The surface this binder covers has two main parts: an exposed β-strand, and a neighboring helical face rich in leucine and other nonpolar residues. Both belong to an XRE-family helix-turn-helix transcriptional regulator from Lachnoclostridium.

Target sequence: MKSIGERIKALRKNAHLTQQALGVIVDLHGSNISRVEQNMVVPTGDVIAKMSEYFHVSCDYILRGASADGTPQTDIALTDHVKLQITSAADAEEDNNVKILEEFCPLLVQLNENNQEELLEILKIKLKHQQNV

Starting minibinder, 81 residues: NDDDDDDDDGGNGGLRIHTYREMYENENGQVVLTATMPIRKGKRRQIIQLTIIAEKEYLHQAMREFKLIVSFTKLTPKLNQ

Predicted starting complex, target first:
């Protein structure tokens, strides 16, 4: 299970922020962001709330990594030997992206490697062709 | 180990999707592969965390399936359109 610091680091990197930039956003010095990410200090509730607002995730996701918004963690047996868990840190509404993953990931892994690669390329091509945005 | 995956949609006015990946061994001796992904949901962005868990002897298979699922996950917002 990831720690609080590891989740914060992942959110920061996903947003392409330096530690210093995140510090400005949440009113902390960049060296304190580094300490938080290394699990050397626990962030205050105010800092967690600012991160929650900025990253659009629940405070409980930051603190526990669980889906606290009423969105459950989904466990999927991909094969007899490999399990997938899907956790959404979005608002507590039905998540169609997660439903697509639940439906198609077990099917995708049953294809052989050549068919997996081909299917992904066909999907990319079809999505580009229908795109009018 | 902290690996970054930079996906740039080529300036198509879109959001850059940056996947943060990690691999470690859990307390049961299993390999755990994680990806933390900002995925578009309508006009907002959601964070989806994918976690693959497998016994060590299946690491190679788990890595292939992880890569496949990460690639597919990036397409899901467009499939919902």
């Amino acid at each position: 299970m990831k720690s609080i610091g590891e989740r914060i680091k992942a959110l920061r990197k996903n947003a392409h922020l330096t530690q210093q930039a995140l510090g400005v956003i949440v009113d902390l010095h960049g060296s304190n962001i580094s300490r938080v990410e290394q699990n050397m200090v626990v962030p205050t509730g105010d800092v967690i709330a600012k991160m929650s607002e900025y990253f659009h995730v629940s405070c409980d996701y930051i603190l526990r990594g669980a889906s606290a918004d009423g969105t459950p963690q989904t466990d999927i047996a991909l094969t007899d030997h490999v399990k997938l868990q899907i956790t959404s840190a979005a608002d507590a509404e039905e998540d169609n992206n997660v439903k697509i993953l639940e439906e198609f990931c077990p099917l995708l892994v049953q294809l052989n490697e050549n068919n997996q690669e081909e299917l992904l390329e066909i999907l990319k091509i079809k999505l580009k062709h229908q795109q009018n945005v | 180990n902290d690996d970054d995956d930079d996906d740039d949609d080529g300036g198509n006015g879109g959001l850059r999707i940056h996947t943060y990946r990690e691999m470690y061994e859990n307390e049961n001796g299993q390999v755990v592969l994680t990806a933390t992904m900002p995925i578009r949901k309508g006009k907002r962005r959601q964070i989806i965390q994918l976690t693959i868990i497998a016994e060590k002897e299946y690491l190679h298979q788990a890595m292939r399936e992880f890569k496949l699922i990460v690639s597919f996950t990036k397409l899901t917002p467009k499939l919902n359109q």

The binder's fourth strand pairs with the target backbone from K83 to A89, while its helix lays L68, F72 and L75 against target residues including L108, L120 and L123. All structures and binding outcomes here are computational estimates, and none has been measured. Each candidate is made from the parent, the best design so far. Mutated residues always belong to the binder.

Candidate 1 carries Y20H, P38A and K41S. In the parent, Y20 touches target A10, K13 and N14, P38 rests on N14, and K41 brushes the target loop around E93. Predicted binding is essentially unchanged, so the parent stays. H20 and A38 keep the old packing, which may explain the tolerance, although the backbone hydrogen bond from position 20 to N14 disappears and S41 has no lasting partner.

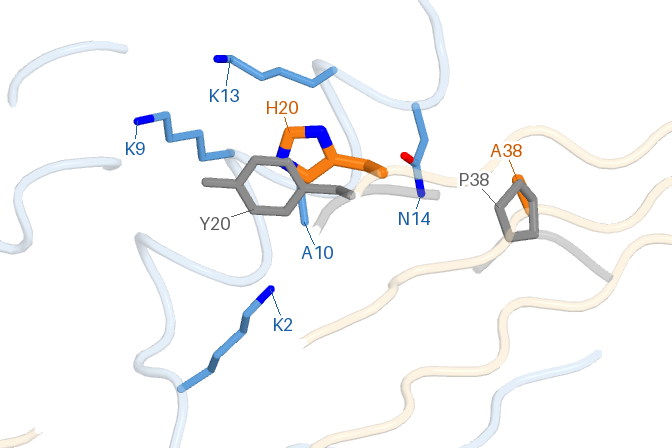
Y20H and P38A are shown near target A10, K13 and N14, with old side chains gray, new ones orange and target residues blue. In every panel, a dashed line is a polar contact in that particular model; the text counts only contacts that most of the models share.

Candidate 2 alters the pairing strand with R45Q, I48K and A54V. R45 grazes target A15 and H56, I48 lies loosely by I86, V98 and L101, and A54 meets V82. The set is predicted to weaken binding and is dropped. The binder shifts, with K48 lying against target S88 and A89, Q45 skimming A89 and V54 staying on V82. A89 now pairs with binder Q46 instead of I47, so disturbed strand pairing is a plausible cause.

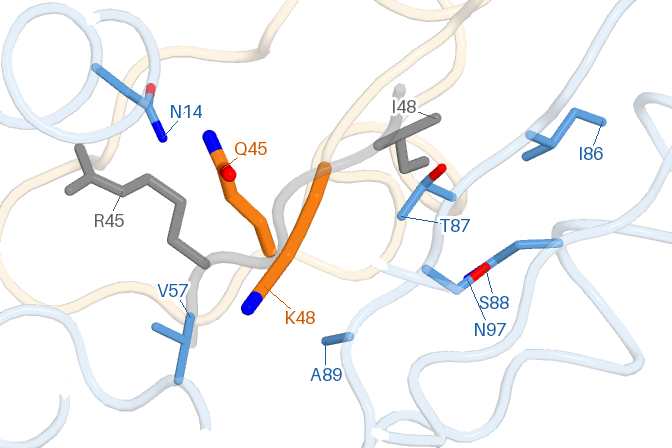
I48K and R45Q are shown with the target stretch from I86 to A89.

Candidate 3 introduces D9V, P38F and P77V. D9 has no regular partner, P38 sits on target N14, and P77 just reaches N97. These mutations are predicted to stabilize the complex, and all three enter the new parent. F38 spreads across target A10, L11 and N14, while V9 and V77 only graze Q131 and N97. The ring may bury more surface, and removing prolines may help the binder's strand and helix, but the contributions cannot be separated.

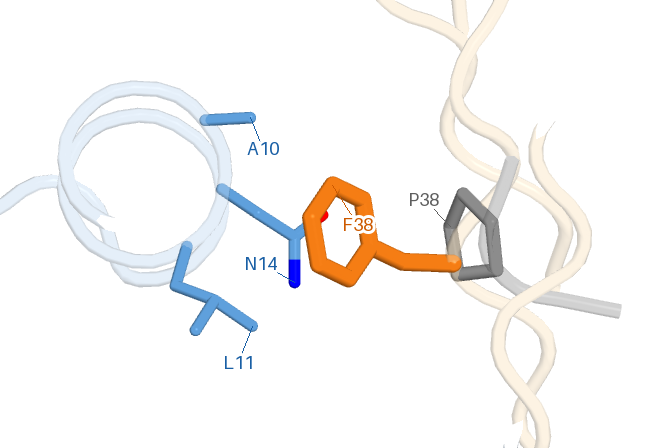
P38F is shown beside target A10, L11 and N14.

Candidate 4 combines F38Y, Q46R and Q61E. F38 holds the patch just described, Q46 hydrogen-bonds to target D95 and N97, and Q61 leans on V82. The prediction hardly moves, and the parent is kept. Y38 and E61 add hydrogen bonds to target Y61 and T79, respectively, while R46 loses the glutamine's bonds. Gains and losses may cancel.

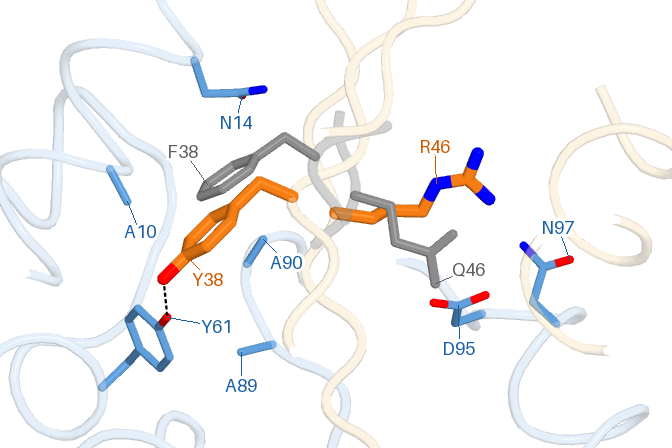
F38Y and Q46R appear with target N14, Y61, D95 and N97.

Candidate 5 makes H18R, Y24H and I47G. H18 contacts target N14, Y24 brushes M1 and K2, and I47 packs against V57 and Y61 while pairing with A89. Predicted stability stays level, so nothing is carried forward. R18 and H24 make little or no contact. G47 still pairs with A89, suggesting that the backbone matters more here than the side chain.

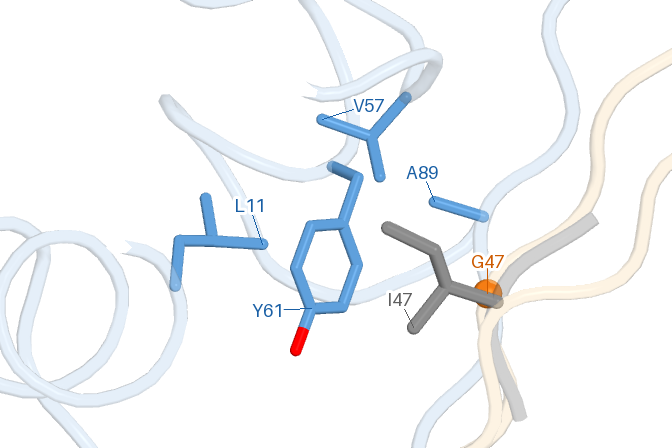
I47G is shown among target L11, V57, Y61 and A89.

Candidate 6 brings R16N, T36D and L75F. R16 has no steady partner, T36 hydrogen-bonds to target K2, and L75 lies against L120, L123 and K124. The combination is predicted to destabilize the complex and is set aside. D36 forms a salt bridge with K2 and F75 also reaches target L127, while binder L79 loses L123. These mostly favorable-looking contacts do not explain the result.

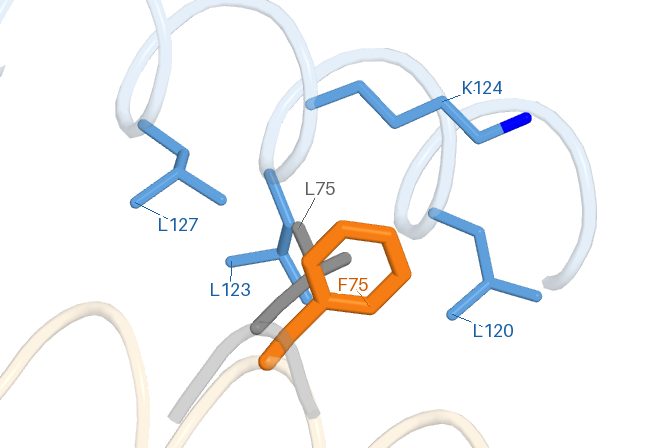
L75F appears with target L120, L123, K124 and L127.

Candidate 7 carries D2E, I47L and L68R. D2 grazes target K9 and K13, I47 meets V57, Y61 and A89, and L68 nestles against L108, Q116 and L120. This set is predicted to weaken binding sharply, and the parent stands. L47 keeps its backbone pairing but loses Y61. R68 bonds to target E113 and Q116 but leaves both leucines, so a salt bridge may be poor compensation for lost nonpolar packing.

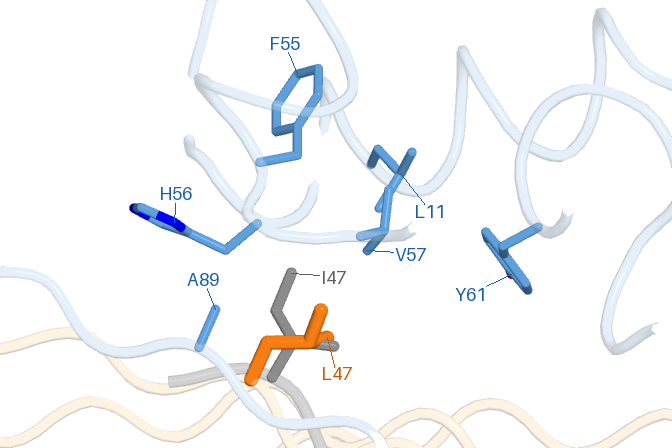
I47L is shown near target V57, Y61 and A89.

Candidate 8 pairs E22R with E65I. E22 sits near the like charge of target E6, and E65 lies on nonpolar V109. Together they are predicted to strengthen binding, and this candidate becomes the parent. I65 spans target V82 and V109, while R22 makes no lasting contact. Relief of charge repulsion, a better match to the valines, or both could be responsible.

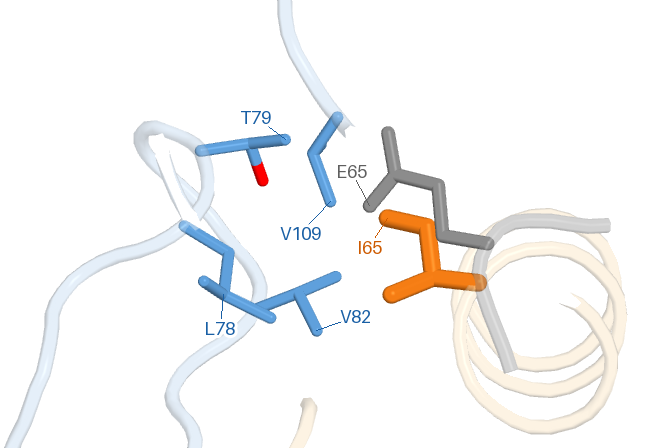
E65I appears with target L78, T79, V82 and V109.

Candidate 9 introduces Y20E, L59K and S71E. In this parent, Y20 and L59 have no steady partners, and S71 only skims target L120. The modelled complex is about as stable as before, so the mutations are left behind. E71 packs against L120 and forms a salt bridge with target K124, perhaps offset by packing lost at binder positions 38, 45 and 47.

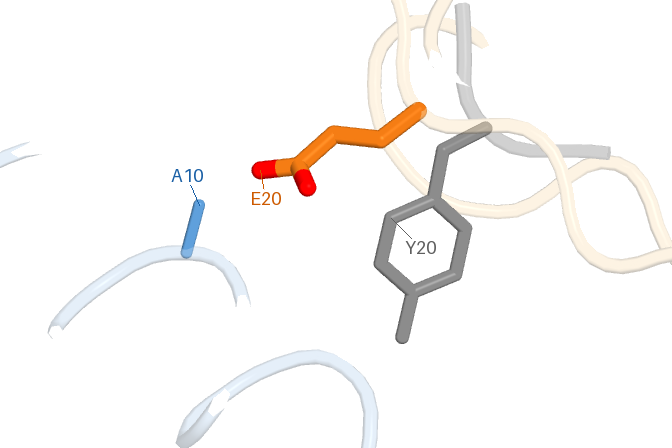
Y20E is shown with target A10.

Candidate 10 combines F38Y and Q46E. In the current parent's model, F38 rests on target G45 and I48, and Q46 hydrogen-bonds to S88, D95 and N97. No real change in binding is predicted, and the parent remains. Y38 moves to target V42. E46 keeps the bond to N97 despite approaching negatively charged D95, which suggests a forgiving site.

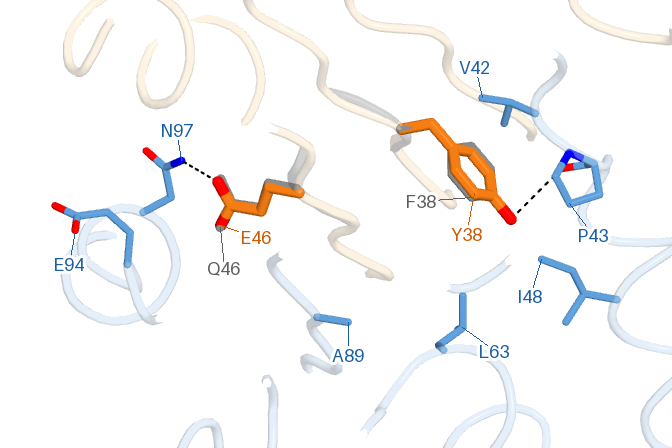
Q46E and F38Y appear near target V42, I48 and N97, with the old binder laid onto the new pose.

Candidate 11 joins F38Y to L75M and L79A. F38 contacts target G45 and I48, L75 covers L120, L123 and K124, and L79 touches L123, L127 and Q130. The trio is predicted to destabilize the complex greatly and is discarded. In a shifted pose, Y38 grazes target Y61, M75 holds only L123, and A79 loses contact. Since F38Y was tolerated in other combinations, reduced packing by the helix is the likelier cause.

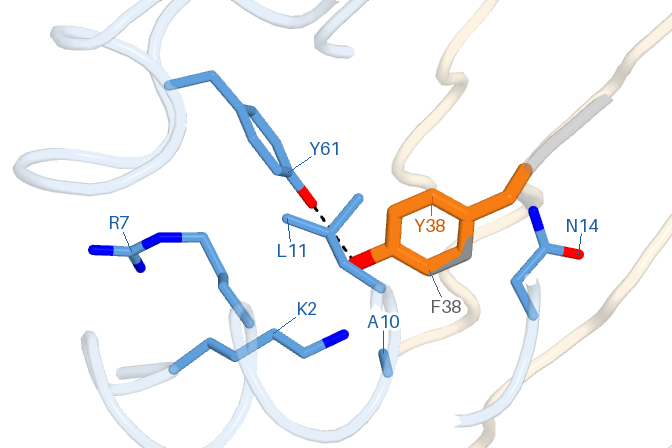
F38Y is shown near target A10, L11, N14 and Y61, with the old binder superimposed on the new pose.

Candidate 12 makes R45S and A62N. R45 packs against and hydrogen-bonds to target V42 while its backbone binds D91, and A62 lightly touches V82. The pair is predicted to weaken binding and is not kept. S45 holds D91 but gives up V42, N62 still only brushes V82, and binder I52 and I53 lose some packing. A larger polar group at position 62 may unsettle that region, though neither mutation is tested alone.

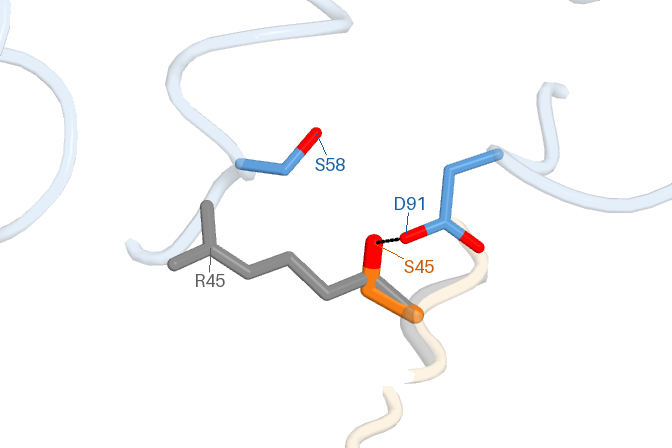
R45S appears with target S58 and D91, the old binder overlaid on the new pose.

Candidate 13 changes the helix with L68R, I69Y and L75V. L68 contacts target L108, V109, Q116 and L120, I69 meets L84 and C105, and L75 covers L120, L123 and K124. These mutations are predicted to destabilize the complex, leaving the parent in place. R68 forms salt bridges with target E113 and E117, Y69 adds L78 and L108, and V75 retains only L123. The new contacts apparently fail to replace the packing of the binder's leucines.

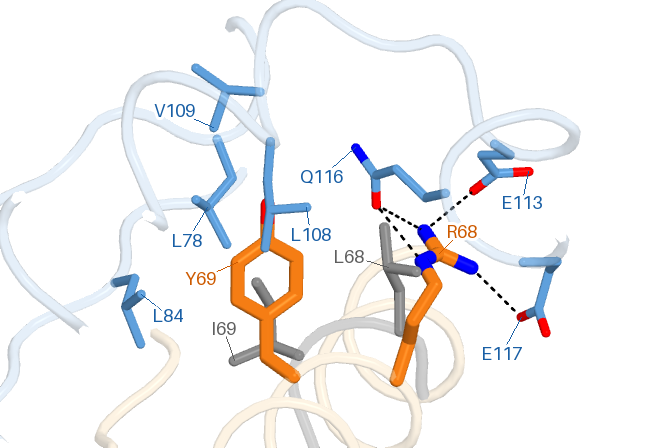
L68R and I69Y are shown with target L84, L108, E113, Q116 and E117.

Candidate 14 carries R45N, I53L and A54P. R45 engages target V42 and D91, I53 pairs with K83, and A54 touches V82. Predicted binding is comparable, and the parent is retained. The pose shifts and N45 holds D91, but L53 loses its backbone pairing and P54 leaves V82. The contacts do not show why this costs so little.

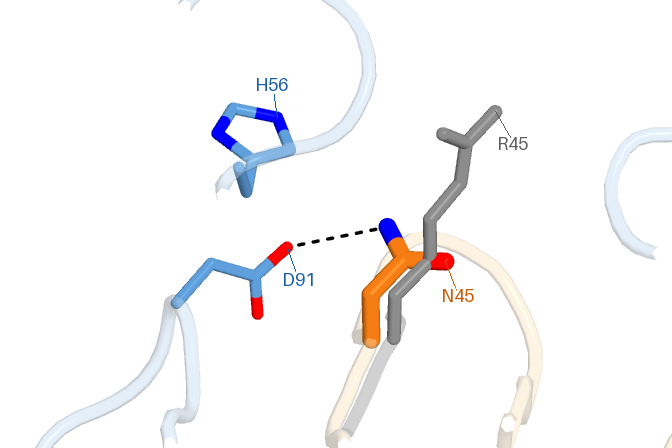
R45N appears beside target H56 and D91, with the old binder placed onto the new pose.

Candidate 15 pairs L50F with Q81D. L50 rests against target L84 and I86, while terminal Q81 has no steady partner. The pair is predicted to weaken binding and is dropped. F50 keeps the same neighbors and D81 stays free, but binder Q46 and I47 lose their hydrogen bonds to target S88. The bulkier ring may distort the strand's fit.

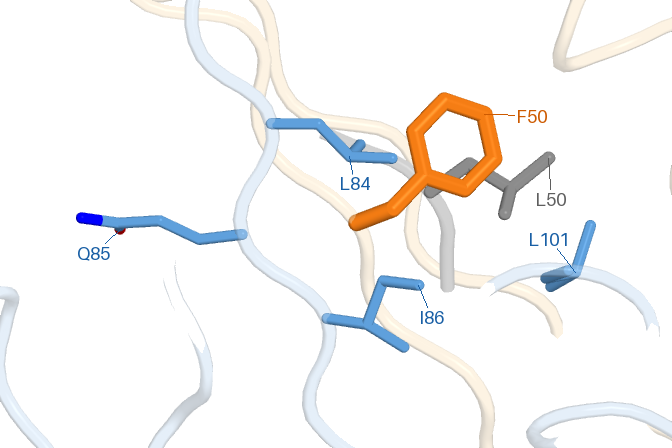
L50F is shown with target L84, Q85, I86 and L101.

Candidate 16 introduces R64E and L79R. R64 forms a salt bridge with target E113 and a hydrogen bond with Q116, and L79 packs against L123 and L127. Predicted stability is much the same, so neither mutation is adopted. E64 loses contact, while R79 finds target N97 and I100. Arginine's long side chain may compensate through these new partners.

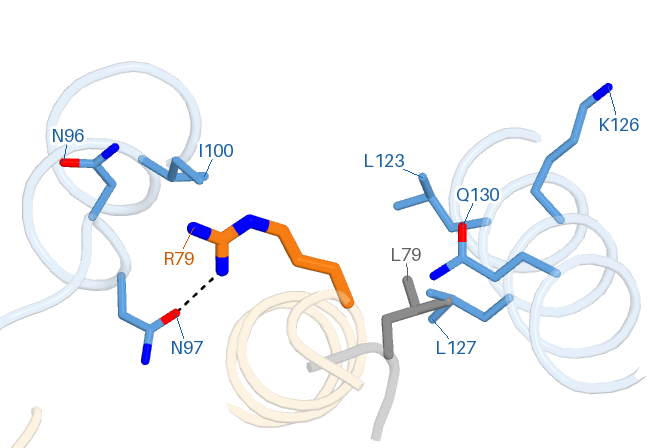
L79R appears among target N97, I100, L123, L127 and Q130.

The best design overall is candidate 8, which carries D9V, E22R, P38F, E65I and P77V. Together, these are predicted to strengthen binding greatly over the start.

Final sequence: NDDDDDDDVGGNGGLRIHTYRRMYENENGQVVLTATMFIRKGKRRQIIQLTIIAEKEYLHQAMRIFKLIVSFTKLTVKLNQ

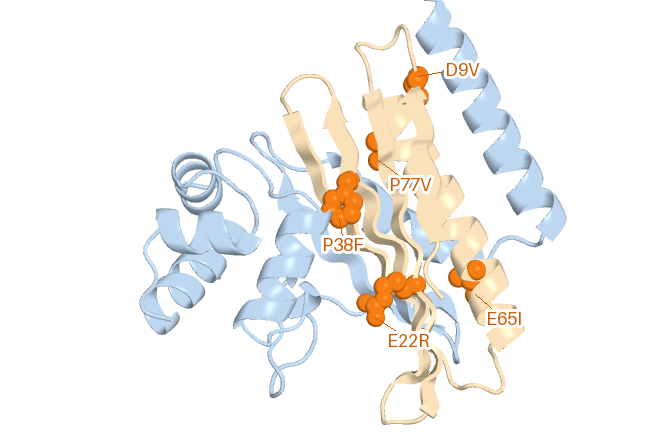
The whole final complex is shown with the target pale blue, the binder pale orange and the side chains that differ from the start as orange spheres.

For this target, the predictions favor a paired strand beside a nonpolar helix face. The backbones of binder positions 45, 47, 49, 51 and 53 pair with the target from K83 to D91, while binder L50 and I52 cover target V82, L84 and I86. On the binder's helix, aliphatic side chains at 65, 68, 69 and 75 surround the aromatic F72, which was never varied. An aromatic ring at 38, a long side chain at 79 and no negative charge at 22 also fit the predictions, though each was tested alongside other mutations. Positions 46, 64 and 71 appear more permissive.

The predictions disfavor designs that trade the packing of binder L68 for salt bridges, replace L75, shrink L79, enlarge L50 or put lysine at 48 in the pairing strand. Across these candidates, preserving nonpolar fit appears to count for more than adding charged contacts.